Designing a minibinder against a ubiquitin-like domain-containing protein

The target was a ubiquitin-like domain-containing protein from Bilateria, possibly one domain of it, with this sequence: MVVRSTTMQIFVTGQTLHTLDVSNQDTVLDVKTRIAQLEGLLDCDLVLSCAGISLEDECILSESGVQDKCTLNVTSRLLGGKVHGSLARAGKVRGQTPKVSAT

The starting binder had this sequence: SRAALRESLDRLAYVMRKLANHYVRSFSPSQQAEIRREFAEVERRAMRDLEREYEANPGESAMSAYKRVAKRGRLEMEAIVARKAEEFRRAQ

Structure prediction before any mutation:
């Protein structure tokens, strides 16, 4: 069955409520990237969920049960959590990372 | 069909490129180059796997084959990032 590409509106609850116009053929990663930009969380690891089920980055919205007017939730492992990640953060600085692992 | 396979191959190439760009963004330019060399192999293998597995499974839709192969590729990229991040941390 060929799924026709359509524009739809979704709501994403993070720190605030976001209303996004997306294609039903966009990826979960596309949505996460937009939310990260809107909330200033580009160096955080975001988890997007729909109806309590976490969505994986490579998934297509229409194939993940996401429909027009759906509400999705975003959480961050780094917005108050202690999950590190710190290995990716250690590579964040341009060509140089702190030599010490703790401080 | 061949058209469905081509569409899935295009989608896989697009999604793998986006995943790669996302996963390297926190690293320095030289670290990114190193990681991207490993990602290139994952991407090439994923493209071959999609074509081979779709043709080997006549009853499977192209979307189903895409989902399996894309997830495998994402997991391989995540594993590479975790390993390289640790290697870079220890070299400092």
């Amino acid at each position: 069955m060929v799924v026709r590409s359509t524009t739809m509106q979704i709501f994403v609850t993070g720190q605030t409520l976001h209303t996004l116009d997306v294609s039903n053929q966009d990826t979960v990663l596309d949505v996460k990237t937009r939310i990260a930009q809107l909330e200033g969380l580009l160096d955080c690891d975001l988890v997007l969920s729909c109806a309590g089920i976490s969505l994986e980055d490579e998934c297509i919205l229409s194939e993940s049960g996401v429909q027009d007017k759906c509400t999705l939730n975003v959480t961050s492992r780094l917005l108050g959590g202690k999950v590190h990640g710190s290995l990716a953060r250690a590579g964040k600085v341009r060509g140089q990372t702190p030599k010490v692992s703790a401080t | 069909s061949r058209a469905a396979l081509r569409e899935s191959l295009d989608r896989l190439a697009y999604v793998m490129r986006k995943l790669a760009n996302h996963y390297v963004r926190s690293f320095s330019p030289s670290q990114q180059a190193e990681i991207r060399r490993e990602f290139a192999e994952v991407e090439r293998r994923a493209m071959r796997d999609l074509e081979r597995e779709y043709e080997a499974n006549p009853g499977e839709s192209a979307m189903s084959a895409y989902k399996r192969v894309a997830k495998r590729g994402r997991l391989e990229m995540e594993a590479i990032v975790a390993r390289k991040a640790e290697e870079f941390r220890r070299a400092q």

All structures and effects here were computed by comparing predicted interfaces, and none was measured.

The first trial changed the binder's Tyr23 to Lys and Lys67 to Phe, and the design ranked far worse. Tyr23, in helix 1, had grazed target Asp57, and Lys67, in helix 3, had grazed target Glu63. The variant could not be placed reliably on the target, so its contacts offered no explanation, and the starting design remained the incumbent.

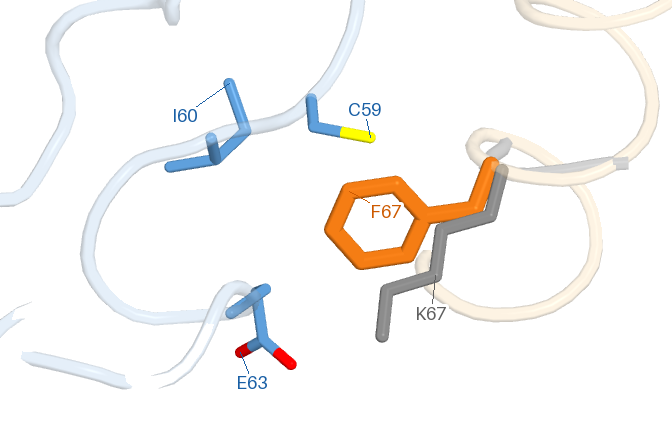
Lys67 to Phe, laid onto the earlier pose near target Cys59, Ile60 and Glu63, with the old side chain gray, the new one orange and target residues blue. These views use one predicted model apiece and draw its polar contacts as dashes; the discussion ignores those that don't recur across predictions.

The next trial mutated Tyr66 to Arg in helix 3, and computed binding went up. The tyrosine had hydrogen-bonded to the backbone of target Glu58, whereas the arginine formed a salt bridge with target Glu63. As the pose shifted, binder Lys67 gained a hydrogen bond to that residue's backbone, and binder Lys71 settled against target Glu58. A long, positive side chain apparently suited this acidic surface. This design became the incumbent.

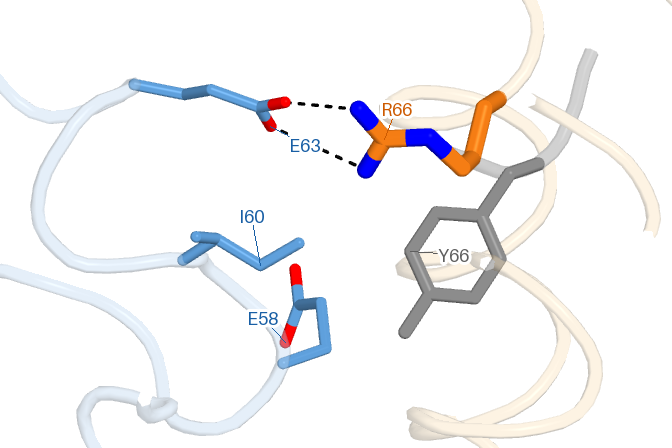
Tyr66 to Arg, with target Glu58, Ile60 and Glu63.

Changing Arg66 to Phe had a negative predicted effect. The ring made no lasting contact in place of the salt bridge. The gains at binder Lys67 and Lys71 disappeared, as did binder Val15's contact with target Ile60. A nonpolar ring probably had little to offer the nearby carboxylates, and Arg66 stayed.

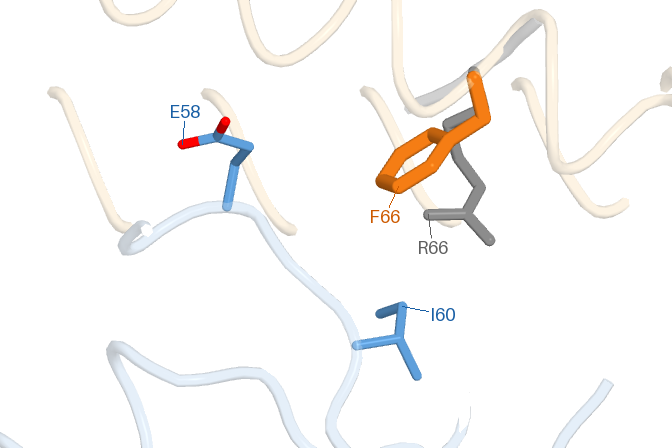
Arg66 to Phe, with target Glu58 and Ile60.

With Ala85 changed to Trp, late in helix 3, the design ranked about the same. The alanine had no steady contact, and even the large indole only brushed target Ala90. The mutation was not kept.

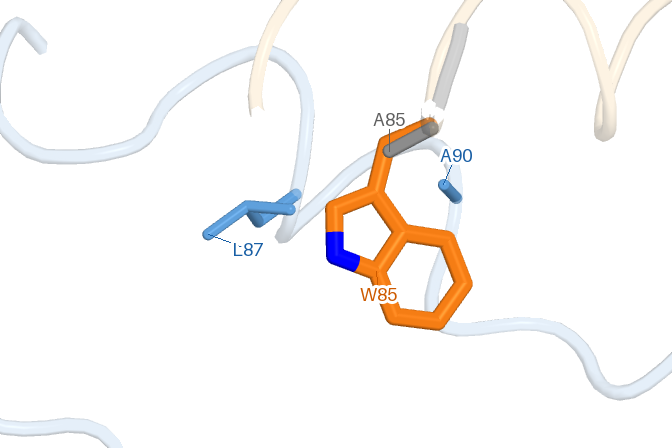
Ala85 to Trp, with target Leu87 and Ala90.

Ala85 to Phe left computed binding essentially unchanged. The ring rested against target Arg89, which the alanine had not, but an added contact in this region seemed to be worth little. The incumbent stood.

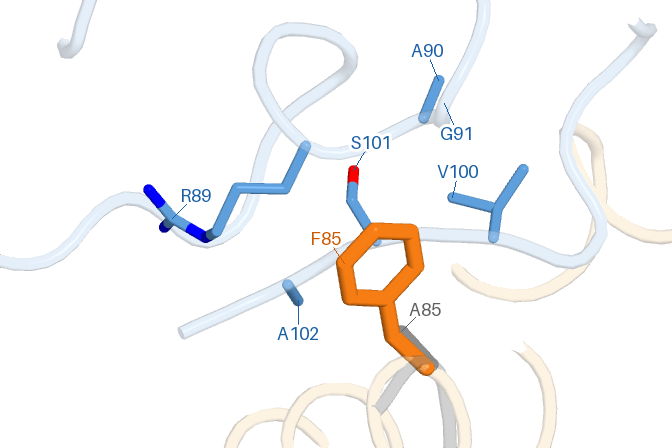
Ala85 to Phe, with target residues including Arg89, Ala90 and Gly91.

When Leu19 was changed to Gln and Arg74 to Lys, computed binding fell sharply. Leu19, in helix 1, had lain against target Asp57 and Glu58, while the glutamine only skimmed target Leu29 and Glu58. Arg74, in helix 3, had formed salt bridges with target Glu56 and Glu58, which the lysine exchanged for one with Asp57. Lysine keeps the charge but lacks the broad guanidinium group that can span carboxylates. Either loss could have been responsible, and both mutations were dropped.

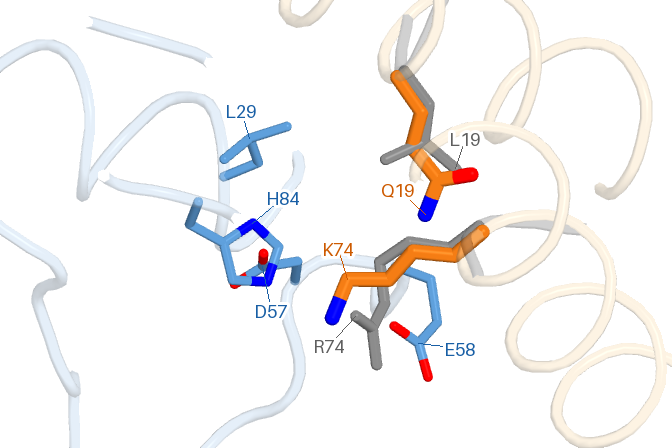
Arg74 to Lys and Leu19 to Gln, with target Leu29, Asp57, Glu58 and His84.

The trial of Arg66 to Leu ranked worse. Like phenylalanine, leucine gave up the salt bridge with target Glu63 and found no replacement, again suggesting that a hydrophobic side chain was a poor match here. The arginine was retained.

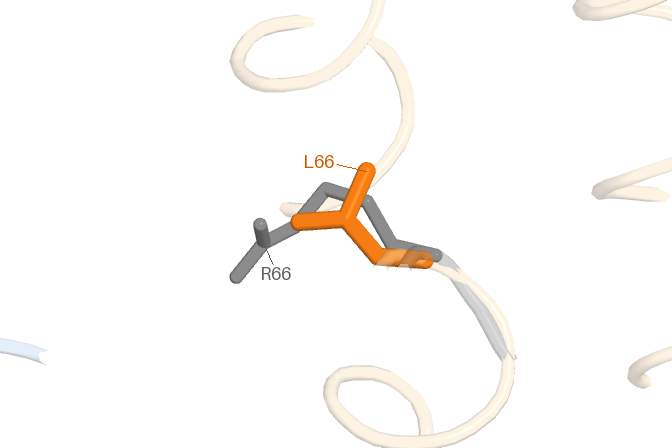
Arg66 to Leu, with no target residue close enough to be drawn.

Met63 to His together with Lys71 to Asn, both in helix 3, had a strongly negative predicted effect. Met63 had leaned on target Glu63, and Lys71 had lain across target Glu56 and Glu58, pairing its charge with Glu56. A short, neutral asparagine could not supply that pairing, but the variant had no trustworthy pose and the cause remained uncertain. Neither mutation was kept.

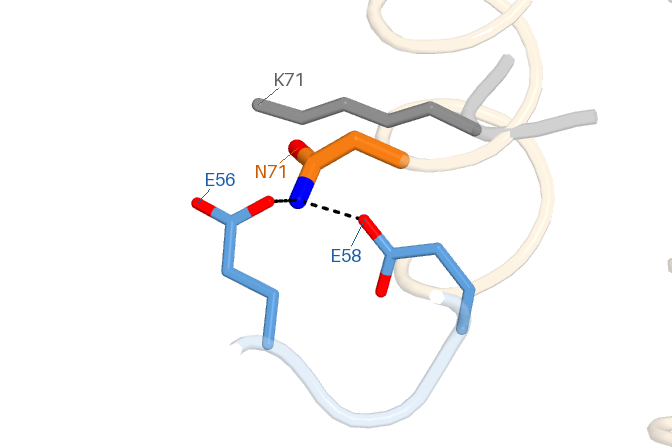
Lys71 to Asn, with target Glu56 and Glu58.

Arg11 to Lys was tried with Ala85 to Gln, and the design ranked better. In helix 1, Arg11 had hydrogen-bonded to target Gln25, whereas the lysine formed a salt bridge with target Glu63. Position 85 had no steady contact before or after. The new charge pair was the likelier explanation, although it was not tested alone. Both mutations entered the incumbent.

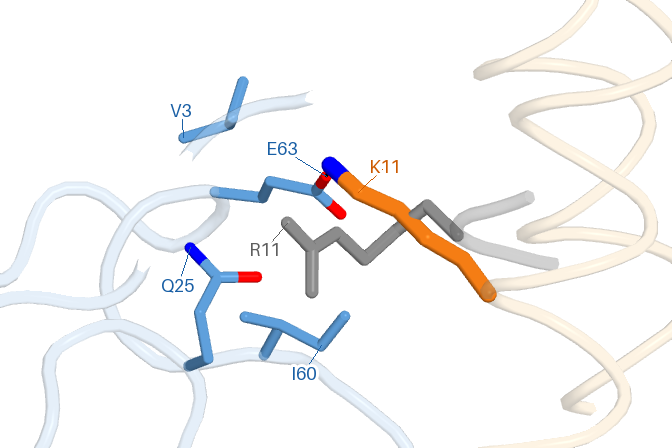
Arg11 to Lys, with target Val3, Gln25, Ile60 and Glu63.

Computed binding went down with His22 to Tyr in helix 1 and Ala70 to Val in helix 3. The larger side chains kept the same partners, target Leu29 and Glu58 respectively, while binder Arg74 lost its packing against target Asp57. Extra bulk at either site may have nudged the helices out of position, and the pair was discarded.

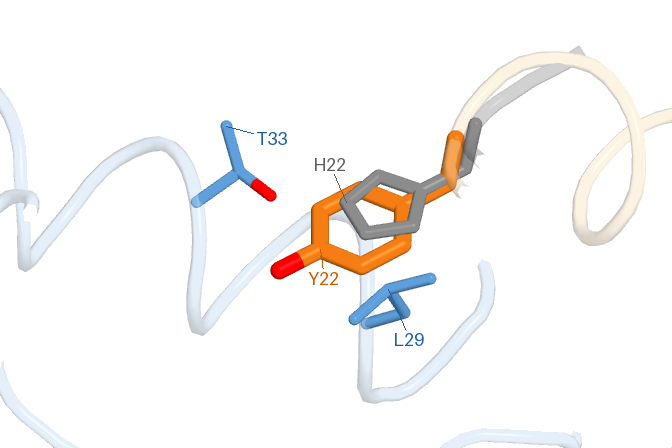
His22 to Tyr, with target Leu29 and Thr33.

Val15 to Thr, combined with Ser26 to Tyr, ranked worse. Val15, in helix 1, had sat against target Glu58 and Ile60, but threonine, with a hydroxyl in place of a methyl, kept only Glu58. Tyr26, in the following loop, lightly touched target Ser86 and Leu87, where the serine had held nothing. Binder Tyr14 also lost its hydrogen bond to the backbone of target Gln25. Weaker hydrophobic contact was a plausible cause, and the incumbent stood.

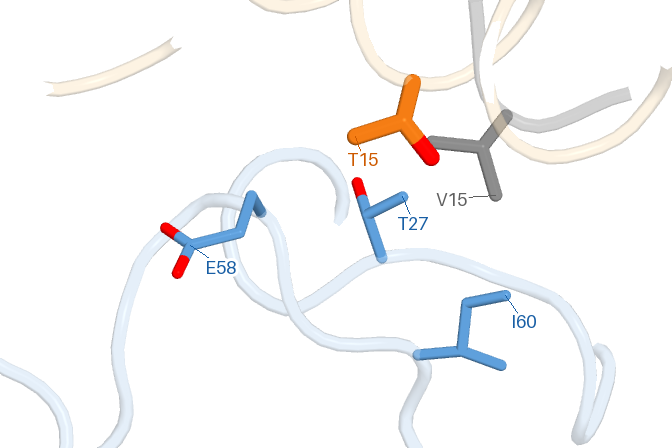
Val15 to Thr, with target Thr27, Glu58 and Ile60.

For His22 to Asn with Gln85 back to Ala, the predicted effect was positive. The asparagine kept the histidine's contact with target Leu29 and added hydrogen bonds to target Asp30 and Thr33. Binder Leu19 and Tyr23 closed onto that leucine, and Tyr23 hydrogen-bonded to target Asp57, although binder Lys67 lost its backbone hydrogen bond. Position 85 still made no steady contact, so a closer fit around the small amide was the likely, though not isolated, reason. Both mutations were carried forward.

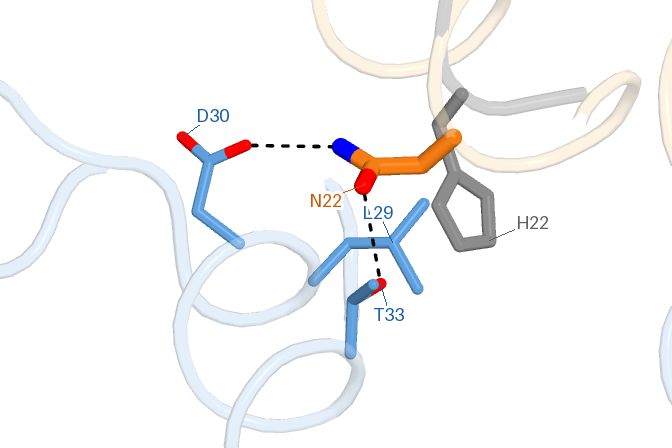
His22 to Asn, with target Leu29, Asp30 and Thr33.

Pro29 to His in helix 2 and Val81 to Tyr in helix 3 together lowered computed binding. Binder position 29 had no steady contact either way. Val81 had grazed target Ser86, and the tyrosine spread that faint contact as far as Arg89. Meanwhile binder Asn22 lost its bond to target Asp30, and binder Arg25 came away from target Thr33. The shifted pose seemed to trade firm contacts for glancing ones, and it was not adopted.

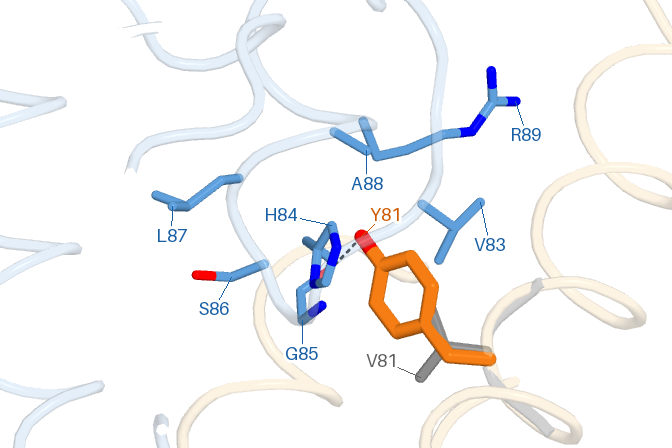
Val81 to Tyr, with the target stretch from Val83 to Arg89.

After Glu78 was changed to Arg in helix 3, the design ranked level with the incumbent. The glutamate had sat near the like charge of target Asp57, but the arginine found no steady partner. The apparent repulsion probably cost little, and Glu78 stayed.

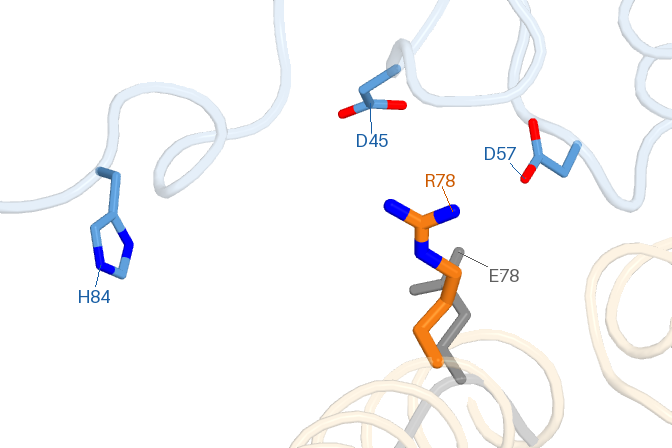
Glu78 to Arg, with target Asp45, Asp57 and His84.

Arg66 to His with Val81 to Leu had a neutral predicted effect. The histidine lost the salt bridge with target Glu63, and the leucine brushed target Ser86 as the valine had. The contacts did not explain why this loss was tolerated. Binder Lys11, by then paired with the same glutamate, may have made Arg66 less important. The incumbent was kept.

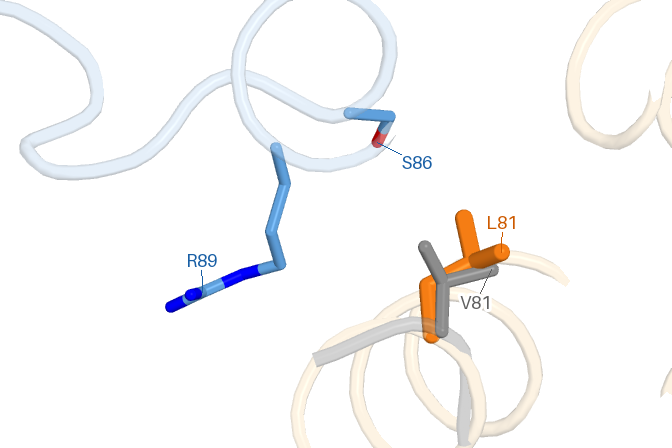
Val81 to Leu, with target Ser86 and Arg89.

With Glu7 changed to Val and Leu19 to Tyr, both in helix 1, the design ranked far worse. Position 7 lost only a faint contact with target Met1. Leu19 had nestled against target Leu29, Asp57 and Glu58, which the tyrosine merely skimmed. Binder Val15, Lys18 and Asn22 lost packing too, although binder Lys67 gained a salt bridge with target Glu56. The ring was probably too large for the site, and both mutations were dropped.

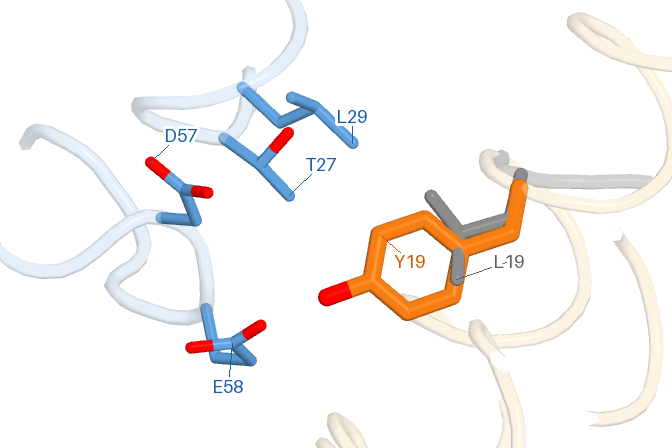
Leu19 to Tyr, with target Thr27, Leu29, Asp57 and Glu58.

Glu7 to Gln with Phe27 to His left computed binding about where it was. The slight touch on target Met1 vanished, and binder position 27, in the loop, had no steady contact with either ring. Both sites appeared peripheral, and neither mutation was kept.

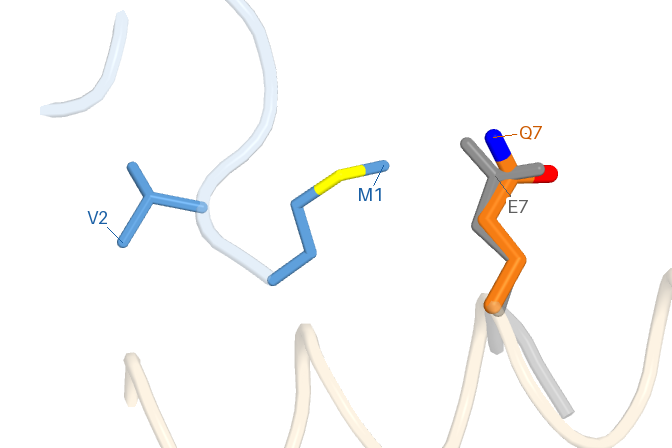
Glu7 to Gln, with target Met1 and Val2.

The predicted effect of Tyr23 to Asn with Glu78 to Phe was strongly negative. Tyr23 had covered target Leu29 and hydrogen-bonded to target Asp57, and the shorter asparagine did neither. Phe78 found no steady partner. Binder Asn22 lost its bond to target Asp30, while binder Lys67 regained its bond to the backbone of target Glu63. Since position 78 had tolerated arginine, losing the tyrosine was the likelier cause. The incumbent stood.

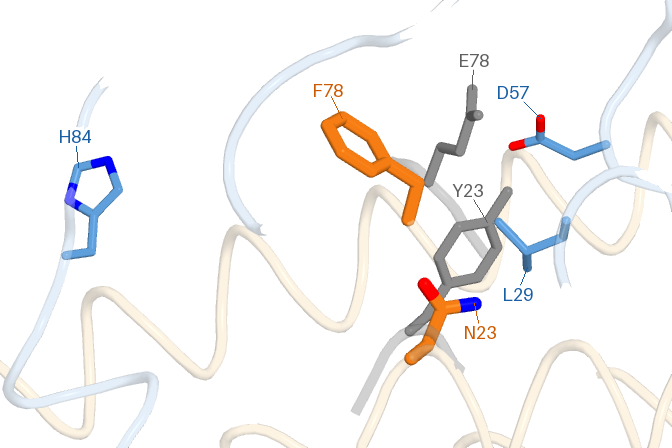
Tyr23 to Asn and Glu78 to Phe, with target Leu29, Asp57 and His84.

The best design overall carried Arg11 to Lys, His22 to Asn and Tyr66 to Arg. It ranked far better than the start and had a confidently predicted interface. Its sequence was: SRAALRESLDKLAYVMRKLANNYVRSFSPSQQAEIRREFAEVERRAMRDLEREYEANPGESAMSARKRVAKRGRLEMEAIVARKAEEFRRAQ

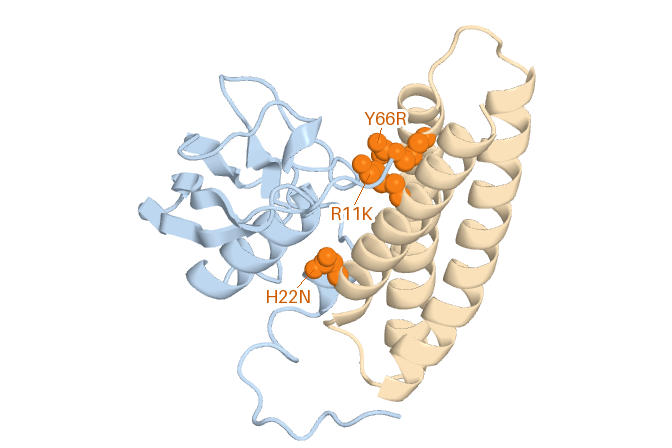
The final complex, with the target pale blue, the binder pale orange and the side chains that differ from the start as orange spheres.

The predictions favored a binder that met the target's acidic patch with long, positive side chains: Lys71 and Arg74 at target Glu56 and Glu58, and Lys11 and Arg66 at target Glu63. On helix 1, they favored compact hydrophobic residues, with Val15 against target Ile60 and Leu19 against target Leu29. Beside these, the small polar Asn22 bonded to target Asp30 and Thr33, and Tyr23 offered a ring to target Leu29 and a hydroxyl to Asp57. Most of these preferences were inferred from paired mutations.

The predictions disfavored phenylalanine or leucine at binder position 66, and variants that shortened residues 23, 71 or 74, made 15 or 19 polar, or enlarged 19, 22 or 70. Reversing the charge at 78, or adding bulk at 81 or 85 toward target Ser86 to Ala90, brought no predicted gain.